The target is the auto-transporter adhesin head GIN domain-containing protein from Chitinophagaceae.

Target sequence: MKKQILLFIACFTGAMAFAQNAAKELFSNNSSRIAVNERAVNNLFSTTKGQTANLFLEGIGQLEILVNMNEWNEEKVRTIGGKLKGMEDAIITITQMDQPGSLIYEGSIISARKNSAFKITTSNGQVFFEKTEKDKIIVTD

Starting nanobody, numbered sequentially along the chain: QVQLQESGGGLVQPGGSLRLSCAASGSIANALLVGWYRQPPGKQREWVATILLFDILTYADSVKGRFAISRDNAKNTVYLQMNDLKPEDTAVYYCNAIFRRGLSWGQGTQVTVSS

The predicted pose of the binder on its target:
Amino acid sequence: MKKQILLFIACFTGAMAFAQNAAKELFSNNSSRIAVNERAVNNLFSTTKGQTANLFLEGIGQLEILVNMNEWNEEKVRTIGGKLKGMEDAIITITQMDQPGSLIYEGSIISARKNSAFKITTSNGQVFFEKTEKDKIIVTD
Amino acid sequence: QVQLQESGGGLVQPGGSLRLSCAASGSIANALLVGWYRQPPGKQREWVATILLFDILTYADSVKGRFAISRDNAKNTVYLQMNDLKPEDTAVYYCNAIFRRGLSWGQGTQVTVSS
């Protein structure tokens, strides 16, 4: 009986995390910085326009991206972008830059209504979603 | 850096209409957002309307149903159609654009709604 209860609690906790609106959870979360698995970010780029890409965010849940764009900007520079499921006024864009010895990601998550935004950066081979304010989000060198 | 210039402001009676233009010196097709803000006399700047990448449109509650934002990428221009204007709409109107590599503000255009 105790083992069955513990098993259900663990499974139920995991399922409850996925059942939440991850986009709304992301914007309401108090963390200033979220580490994101680089391989998971890279895998987004295999998703065709019109399909849904998934990105797991620790402590938030499964972010679902309705892909509107997956295009080469130029040689070795590619951008994926789309709408966040569950929050129709929010978009994400991520640019992958294939540089010698590394893949560099930069981008943003912006909502029209929310003042919060996220800057997407790469540091030492790790991708981060860094919470900021919409009026202060600058995607520059 | 893309530069923005607003135009189309002026004096209008309550119930009237104006169309504001935000002309960009370069392409706005890939702007992450283009927004309209306003600063009423003696008050802080407030958000009015936004067009996001992928043509997602959203409005402040105070202007819903009266204002319409649109974009003409061939002319690098964003418009704010303002209908059923009220004295409370009196403000300097600013456009703003956020790109992957930079942010720009226009210099503003005055809208005055008065009898």

All structures and effects described here come from computation, and none from experiment.

The first candidate is L103K, in the nanobody's CDR3 loop, where Leu103 only grazes the target's Asp135. The mutation is predicted to leave binding about unchanged. The lysine forms a hydrogen bond to the backbone of Asp135, but that gain may be offset by the cost of pinning down a long, flexible side chain. The starting sequence remains the working design.

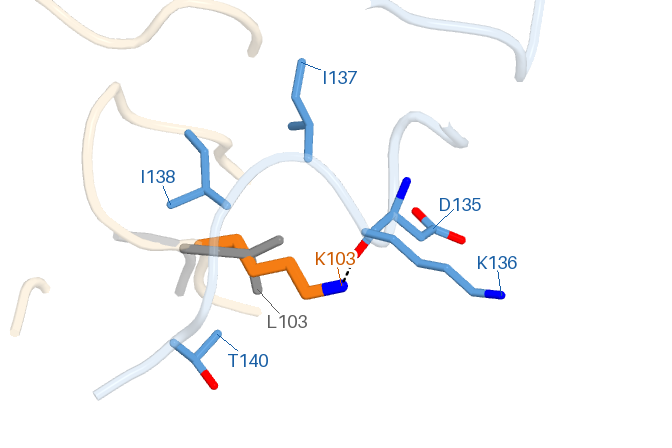
L103K near the target's Asp135, Ile137 and Ile138, with the old side chain in gray, the new one in orange and target residues in blue. Dashes in these pictures mark polar contacts in a single prediction; only those that persist from model to model count as bonds in the text.

L103W replaces the same lightly engaged leucine with a large aromatic ring. The prediction is a less potent binder than the working design. Tryptophan brushes the target's Asp135, Ile138 and Thr140 without settling against any of them, so it seems to add bulk with little useful packing. Leucine stays.

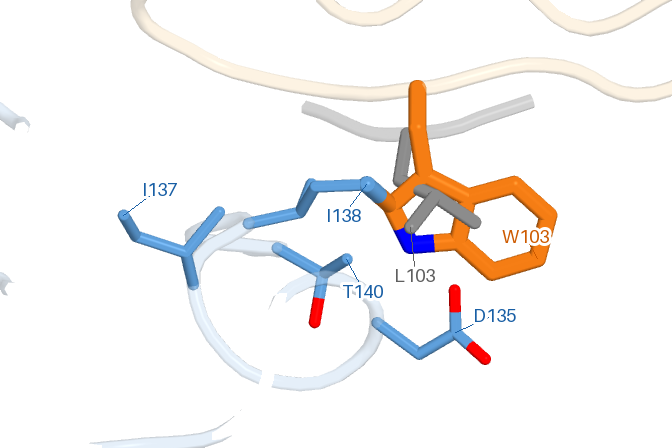
L103W beside the target's Asp135, Ile137, Ile138 and Thr140.

The next candidate pairs L53W in CDR2 with I98W in CDR3. Leu53 sits at the edge of the target's Ile91 and Thr93, while Ile98 packs against its Lys134 and Ile137. Together, the mutations make the modelled binder far less sticky, and the pair is dropped. No reliable bound structure emerges. Either tryptophan could be too large for its site, but their effects cannot be separated.

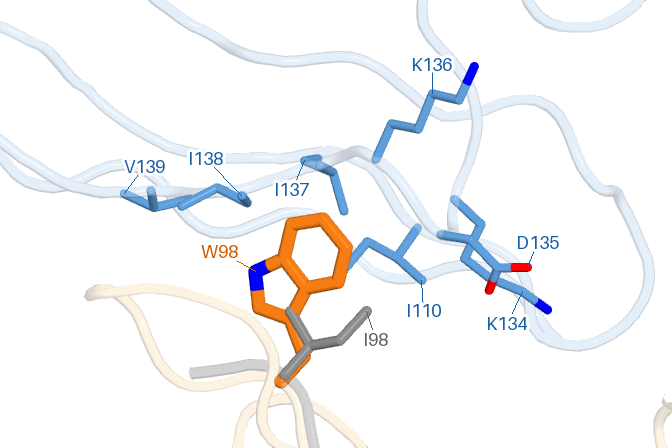
I98W, overlaid on the earlier design's pose, near the target's Lys134 and Ile137.

Consider L53D with R100S. Leu53 has its slight contact with the target's Ile91 and Thr93, and Arg100 in CDR3 hydrogen-bonds to the target's Thr79. Predicted binding is much worse, with no dependable placement of the nanobody, so neither is kept. A charge beside nonpolar Ile91 could be costly, as could losing the arginine's hydrogen bond, and this candidate cannot tell us which matters.

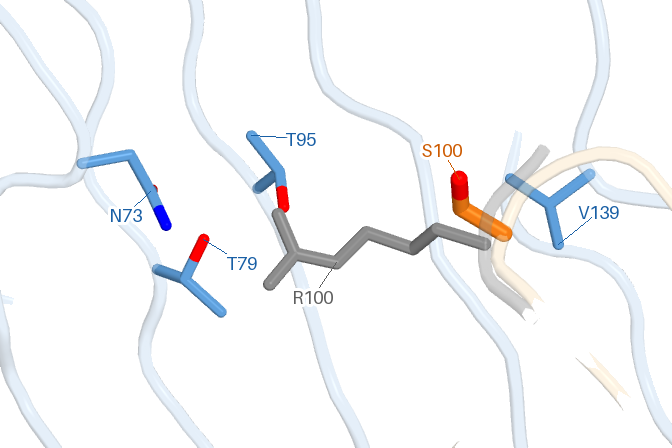
R100S, overlaid on the earlier design's pose, near the target's Thr79, Thr95 and Val139.

L103N puts a small amide in place of the leucine that skims the target's Asp135. With it, the binder is expected to hold the target more firmly, and this becomes the working design. Asn103 hydrogen-bonds to the Asp135 backbone, and the binder's Arg100 gains a salt bridge to the target's Glu106. Lysine also bonded to that backbone without benefit, so the advantage may lie in doing so with a shorter, neutral side chain.

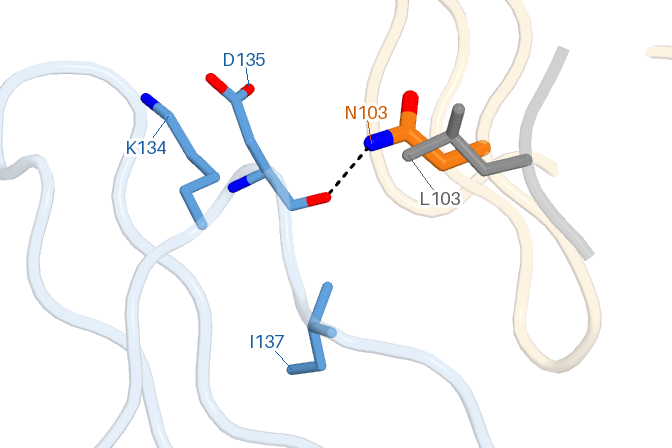
L103N with the target's Lys134, Asp135 and Ile137.

R101Q removes the charge from a CDR3 arginine that forms salt bridges with the target's Glu106 and Asp141. Against the working design, computed binding comes out worse. Glutamine finds no lasting contact, which suggests that this acidic patch wants a positive partner and that polarity alone is not enough. Arg101 is retained.

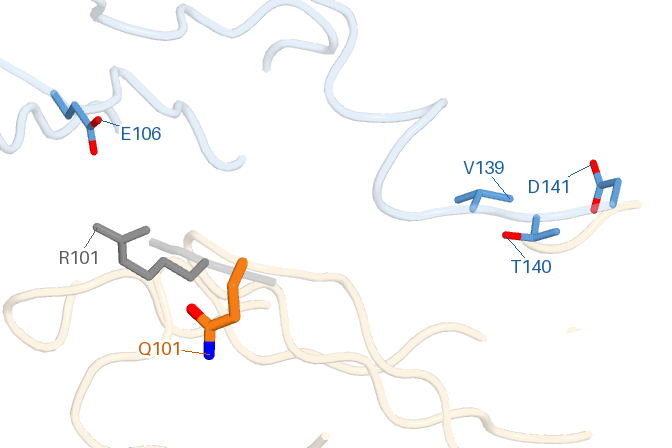
R101Q near the target's Glu106, Val139 and Asp141.

F54H changes a CDR2 phenylalanine that packs against the target's Asn68, Met69, Gly81, Gly82 and Ile91. The mutation greatly weakens predicted binding and is set aside. The complex can no longer be modelled with confidence. Glycines leave room for a flat ring to lie close to a strand's backbone, and histidine, though aromatic, is probably too small and polar to do the same job.

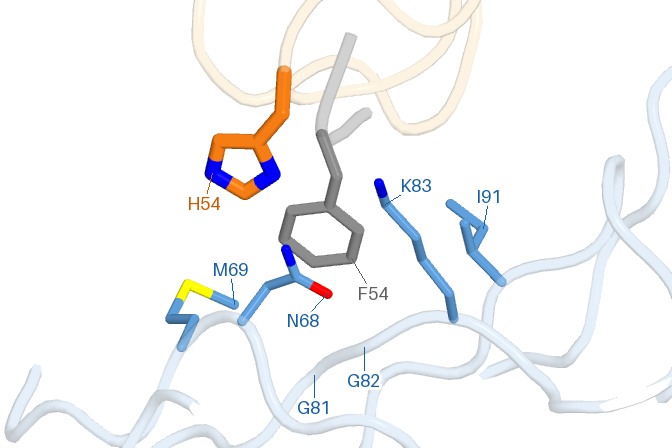
F54H, overlaid on the earlier design's pose, among the target's Met69, Gly81, Gly82 and Ile91.

F54N puts an amide where the phenyl ring covers that same target patch around Gly81 and Gly82. The resulting binder is predicted to be far less potent, again with no convincing bound arrangement. Asparagine presumably leaves the nonpolar surfaces of the target's Met69 and Ile91 poorly covered. The working design keeps Phe54.

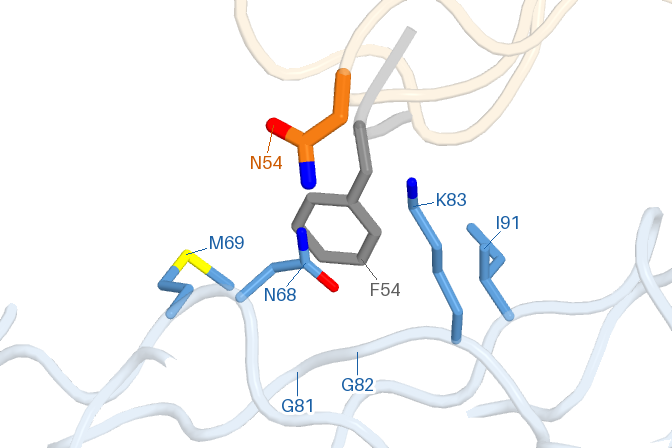
F54N, overlaid on the earlier design's pose, with the target's Asn68, Met69, Gly81 and Ile91.

R100P replaces a well-connected residue. In the working design, Arg100 forms a salt bridge with the target's Glu106, packs on its Val139 and shares a backbone hydrogen bond with that valine. Proline renders the modelled binder stickier, and it is carried forward. Pro100 makes no persistent target contact in this model, so the contacts do not explain the gain. One possibility is that proline stiffens CDR3 in a shape suited to binding.

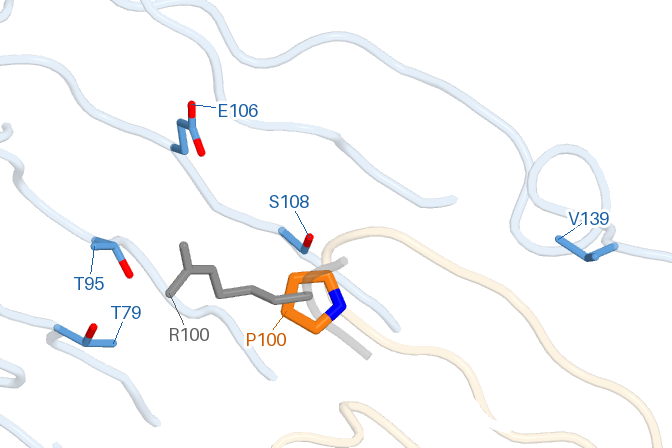
R100P near the target's Thr79, Glu106 and Val139.

Now take T58A in CDR2 together with G102S in CDR3. Thr58 lightly touches the target's Ala112 and Arg113, and Gly102 just reaches its Ile137. The pair improves predicted binding, and both join the working design.

Ala58 packs against Ala112 and Arg113, while Ser102 only grazes the target's Ile138. Elsewhere, the binder's Leu33 shifts from Ile110 to Lys134 on the target, its Ile56 gains packing on Asp89, its Arg101 regains the Glu106 salt bridge, and its Leu53 loosens from Ile91. A smaller residue at 58 may let CDR2 settle closer, though neither mutation can be credited alone.

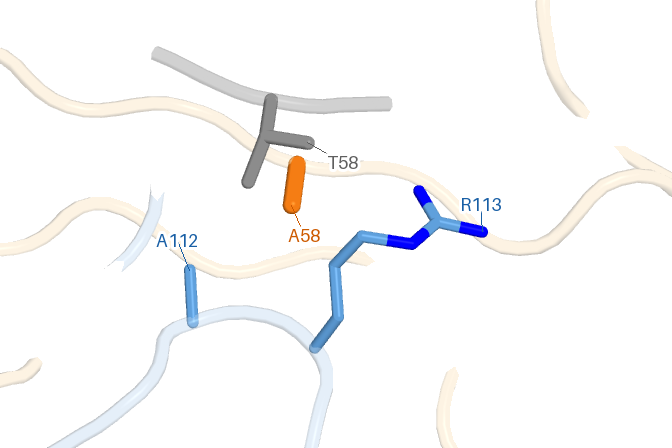
T58A beside the target's Ala112 and Arg113.

L53Y enlarges a leucine that now makes glancing contact with the target's Met69, Ile91 and Thr93. With tyrosine, the binder is computed to hold the target much less firmly, so Leu53 stays. Tyr53 does pack on Met69, and the binder's Phe54 picks up the target's Lys83, so the contacts offer no clear explanation. The earlier tryptophan and aspartate candidates also fared badly, hinting that leucine suits the loop's shape, although both carried another mutation.

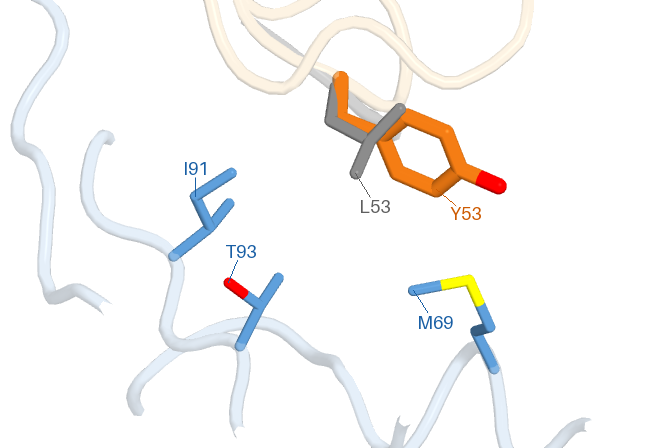
L53Y with the target's Met69, Ile91 and Thr93.

F54S swaps the ring lying across the target's Asn68, Met69, Gly81, Gly82 and Ile91 for a small hydroxyl side chain. Predicted binding is far worse than the working design's, and the mutation is discarded. No trustworthy complex is found. As with histidine and asparagine, the likely problem is the loss of a broad hydrophobic anchor.

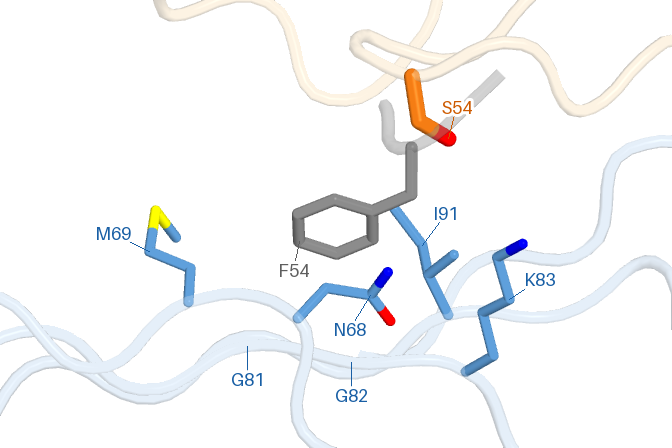
F54S, overlaid on the earlier design's pose, near the target's Met69, Gly81, Gly82 and Ile91.

I56P alters a CDR2 isoleucine that rests on the target's Lys83 and Asp89. It strengthens predicted binding and enters the working design. Pro56 keeps both contacts and adds the target's Ile91. The binder's Phe54 also gains packing on Lys83, while its Ile98 loses the target's Lys134. The compact ring may both fit this surface and steady the loop that presents Phe54.

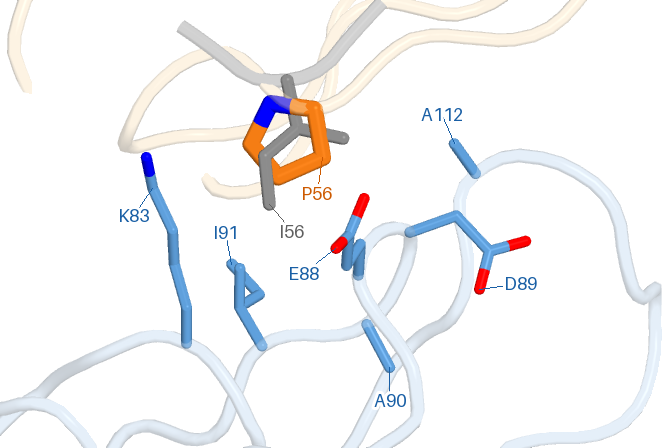
I56P among the target's Lys83, Asp89 and Ile91.

The next candidate combines A58V and P100V. Ala58 packs on the target's Ala112 and Arg113, and Pro100 by now shares a backbone hydrogen bond with its Val139. The modelled binder is far less potent with the pair, and both are rejected.

Val58 adds contact with the target's Asp89, and Val100 keeps the hydrogen bond while packing on Val139. Some other contacts appear too, but the binder's Leu52 loses Ile110 and Ser111 on the target, and its Phe54 loses Lys83. A bulkier residue at 58 may displace CDR2, or removing the proline may loosen CDR3, or both.

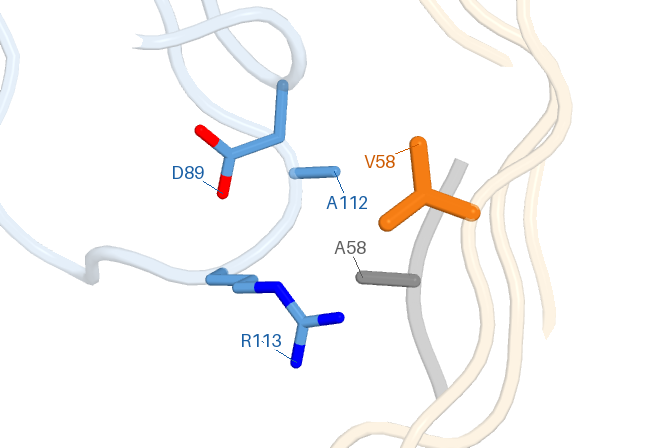
A58V beside the target's Asp89, Ala112 and Arg113.

L57N makes a polar substitution in CDR2, at a leucine with only slight contact to the target's Ala112. It leaves the binder much less sticky in the prediction and is not adopted. The model yields no credible complex. So faint a contact cannot account for this, and Leu57 may instead help support the nanobody's own loop.

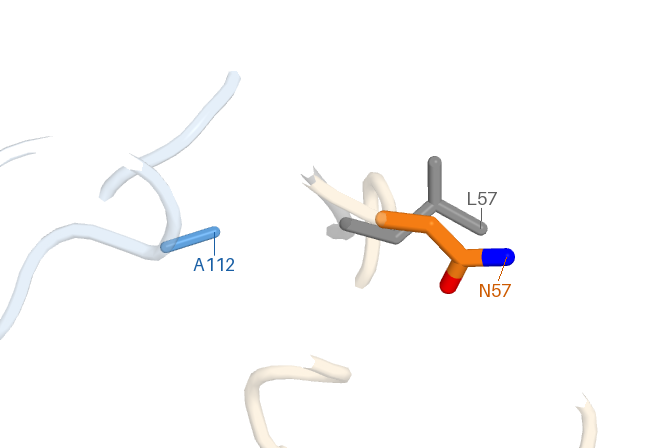
L57N, overlaid on the earlier design's pose, near the target's Ala112.

Consider F99W, at a CDR3 phenylalanine that merely skims the target's Ile138. It is expected to leave binding more or less alone. Tryptophan touches Ile138 just as lightly, so the larger ring appears to be tolerated without finding anything more to grip. The working design keeps Phe99.

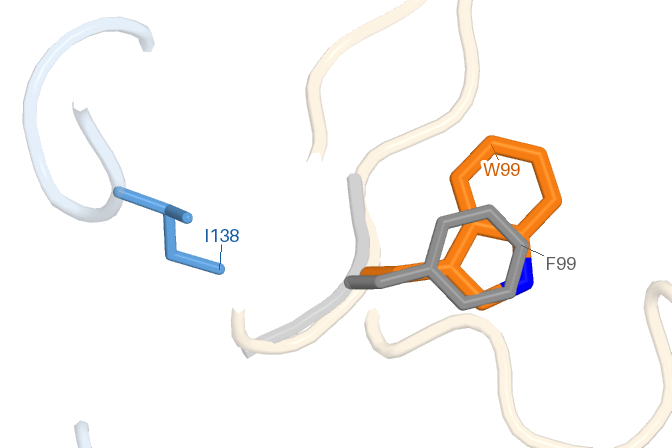
F99W near the target's Ile138.

L57I trades the leucine at the fringe of the target's Ala112 for its isomer. With isoleucine, the binder is predicted to hold the target about as firmly, and Leu57 stays. The same faint contact remains. Set beside the asparagine result, this suggests that hydrophobic character matters more here than exact branching.

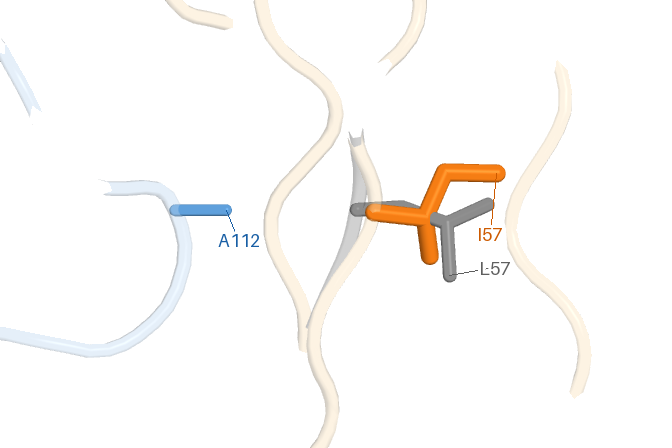
L57I near the target's Ala112.

The best design overall carries I56P, T58A, R100P, G102S and L103N. It is predicted to bind far better than the starting nanobody, and its interface is modelled with confidence.

Its sequence: QVQLQESGGGLVQPGGSLRLSCAASGSIANALLVGWYRQPPGKQREWVATILLFDPLAYADSVKGRFAISRDNAKNTVYLQMNDLKPEDTAVYYCNAIFPRSNSWGQGTQVTVSS

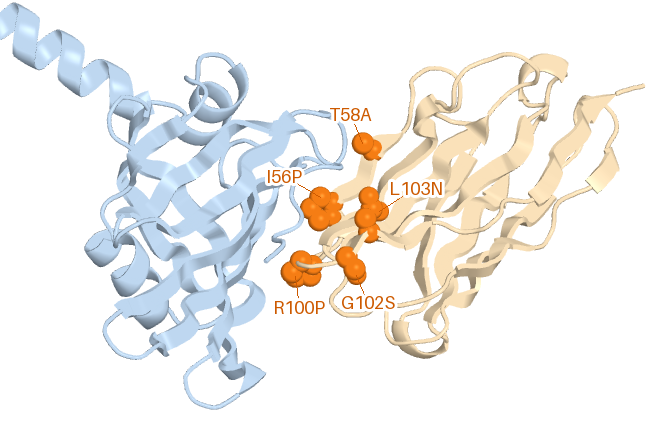
The final complex, with the target in pale blue, the binder in pale orange and side chains that differ from the start as orange spheres.

For this target, the predictions favor a closely fitting, hydrophobic CDR2. The binder's Phe54 lies over the target's Met69, Gly81, Gly82 and Ile91, and its Leu52 packs on Ile91 and the stretch from Ile110 to Ala112. Proline suits position 56, against the target's Lys83, Asp89 and Ile91. Alanine fits at 58, beside Ala112 and Arg113, though it was only tested alongside Ser102. That target arginine also meets the binder's Trp47, the backbone of its Tyr59 and, through a salt bridge, its Asp61.

In CDR3, the predictions favor a positive charge at 101 for the target's Glu106 and Asp141, proline at 100 beside the target's Val139, and a small, neutral hydrogen-bonding residue at 103. The binder's Ile98 supplies nonpolar packing on the target's Ile137.

They argue against smaller polar residues at 54, a neutral amide at 101, tryptophan at 103 and the paired valines at 58 and 100. They also favor keeping leucine at 53 and an aliphatic side chain at 57, where even residues that scarcely reach the target can be costly to replace.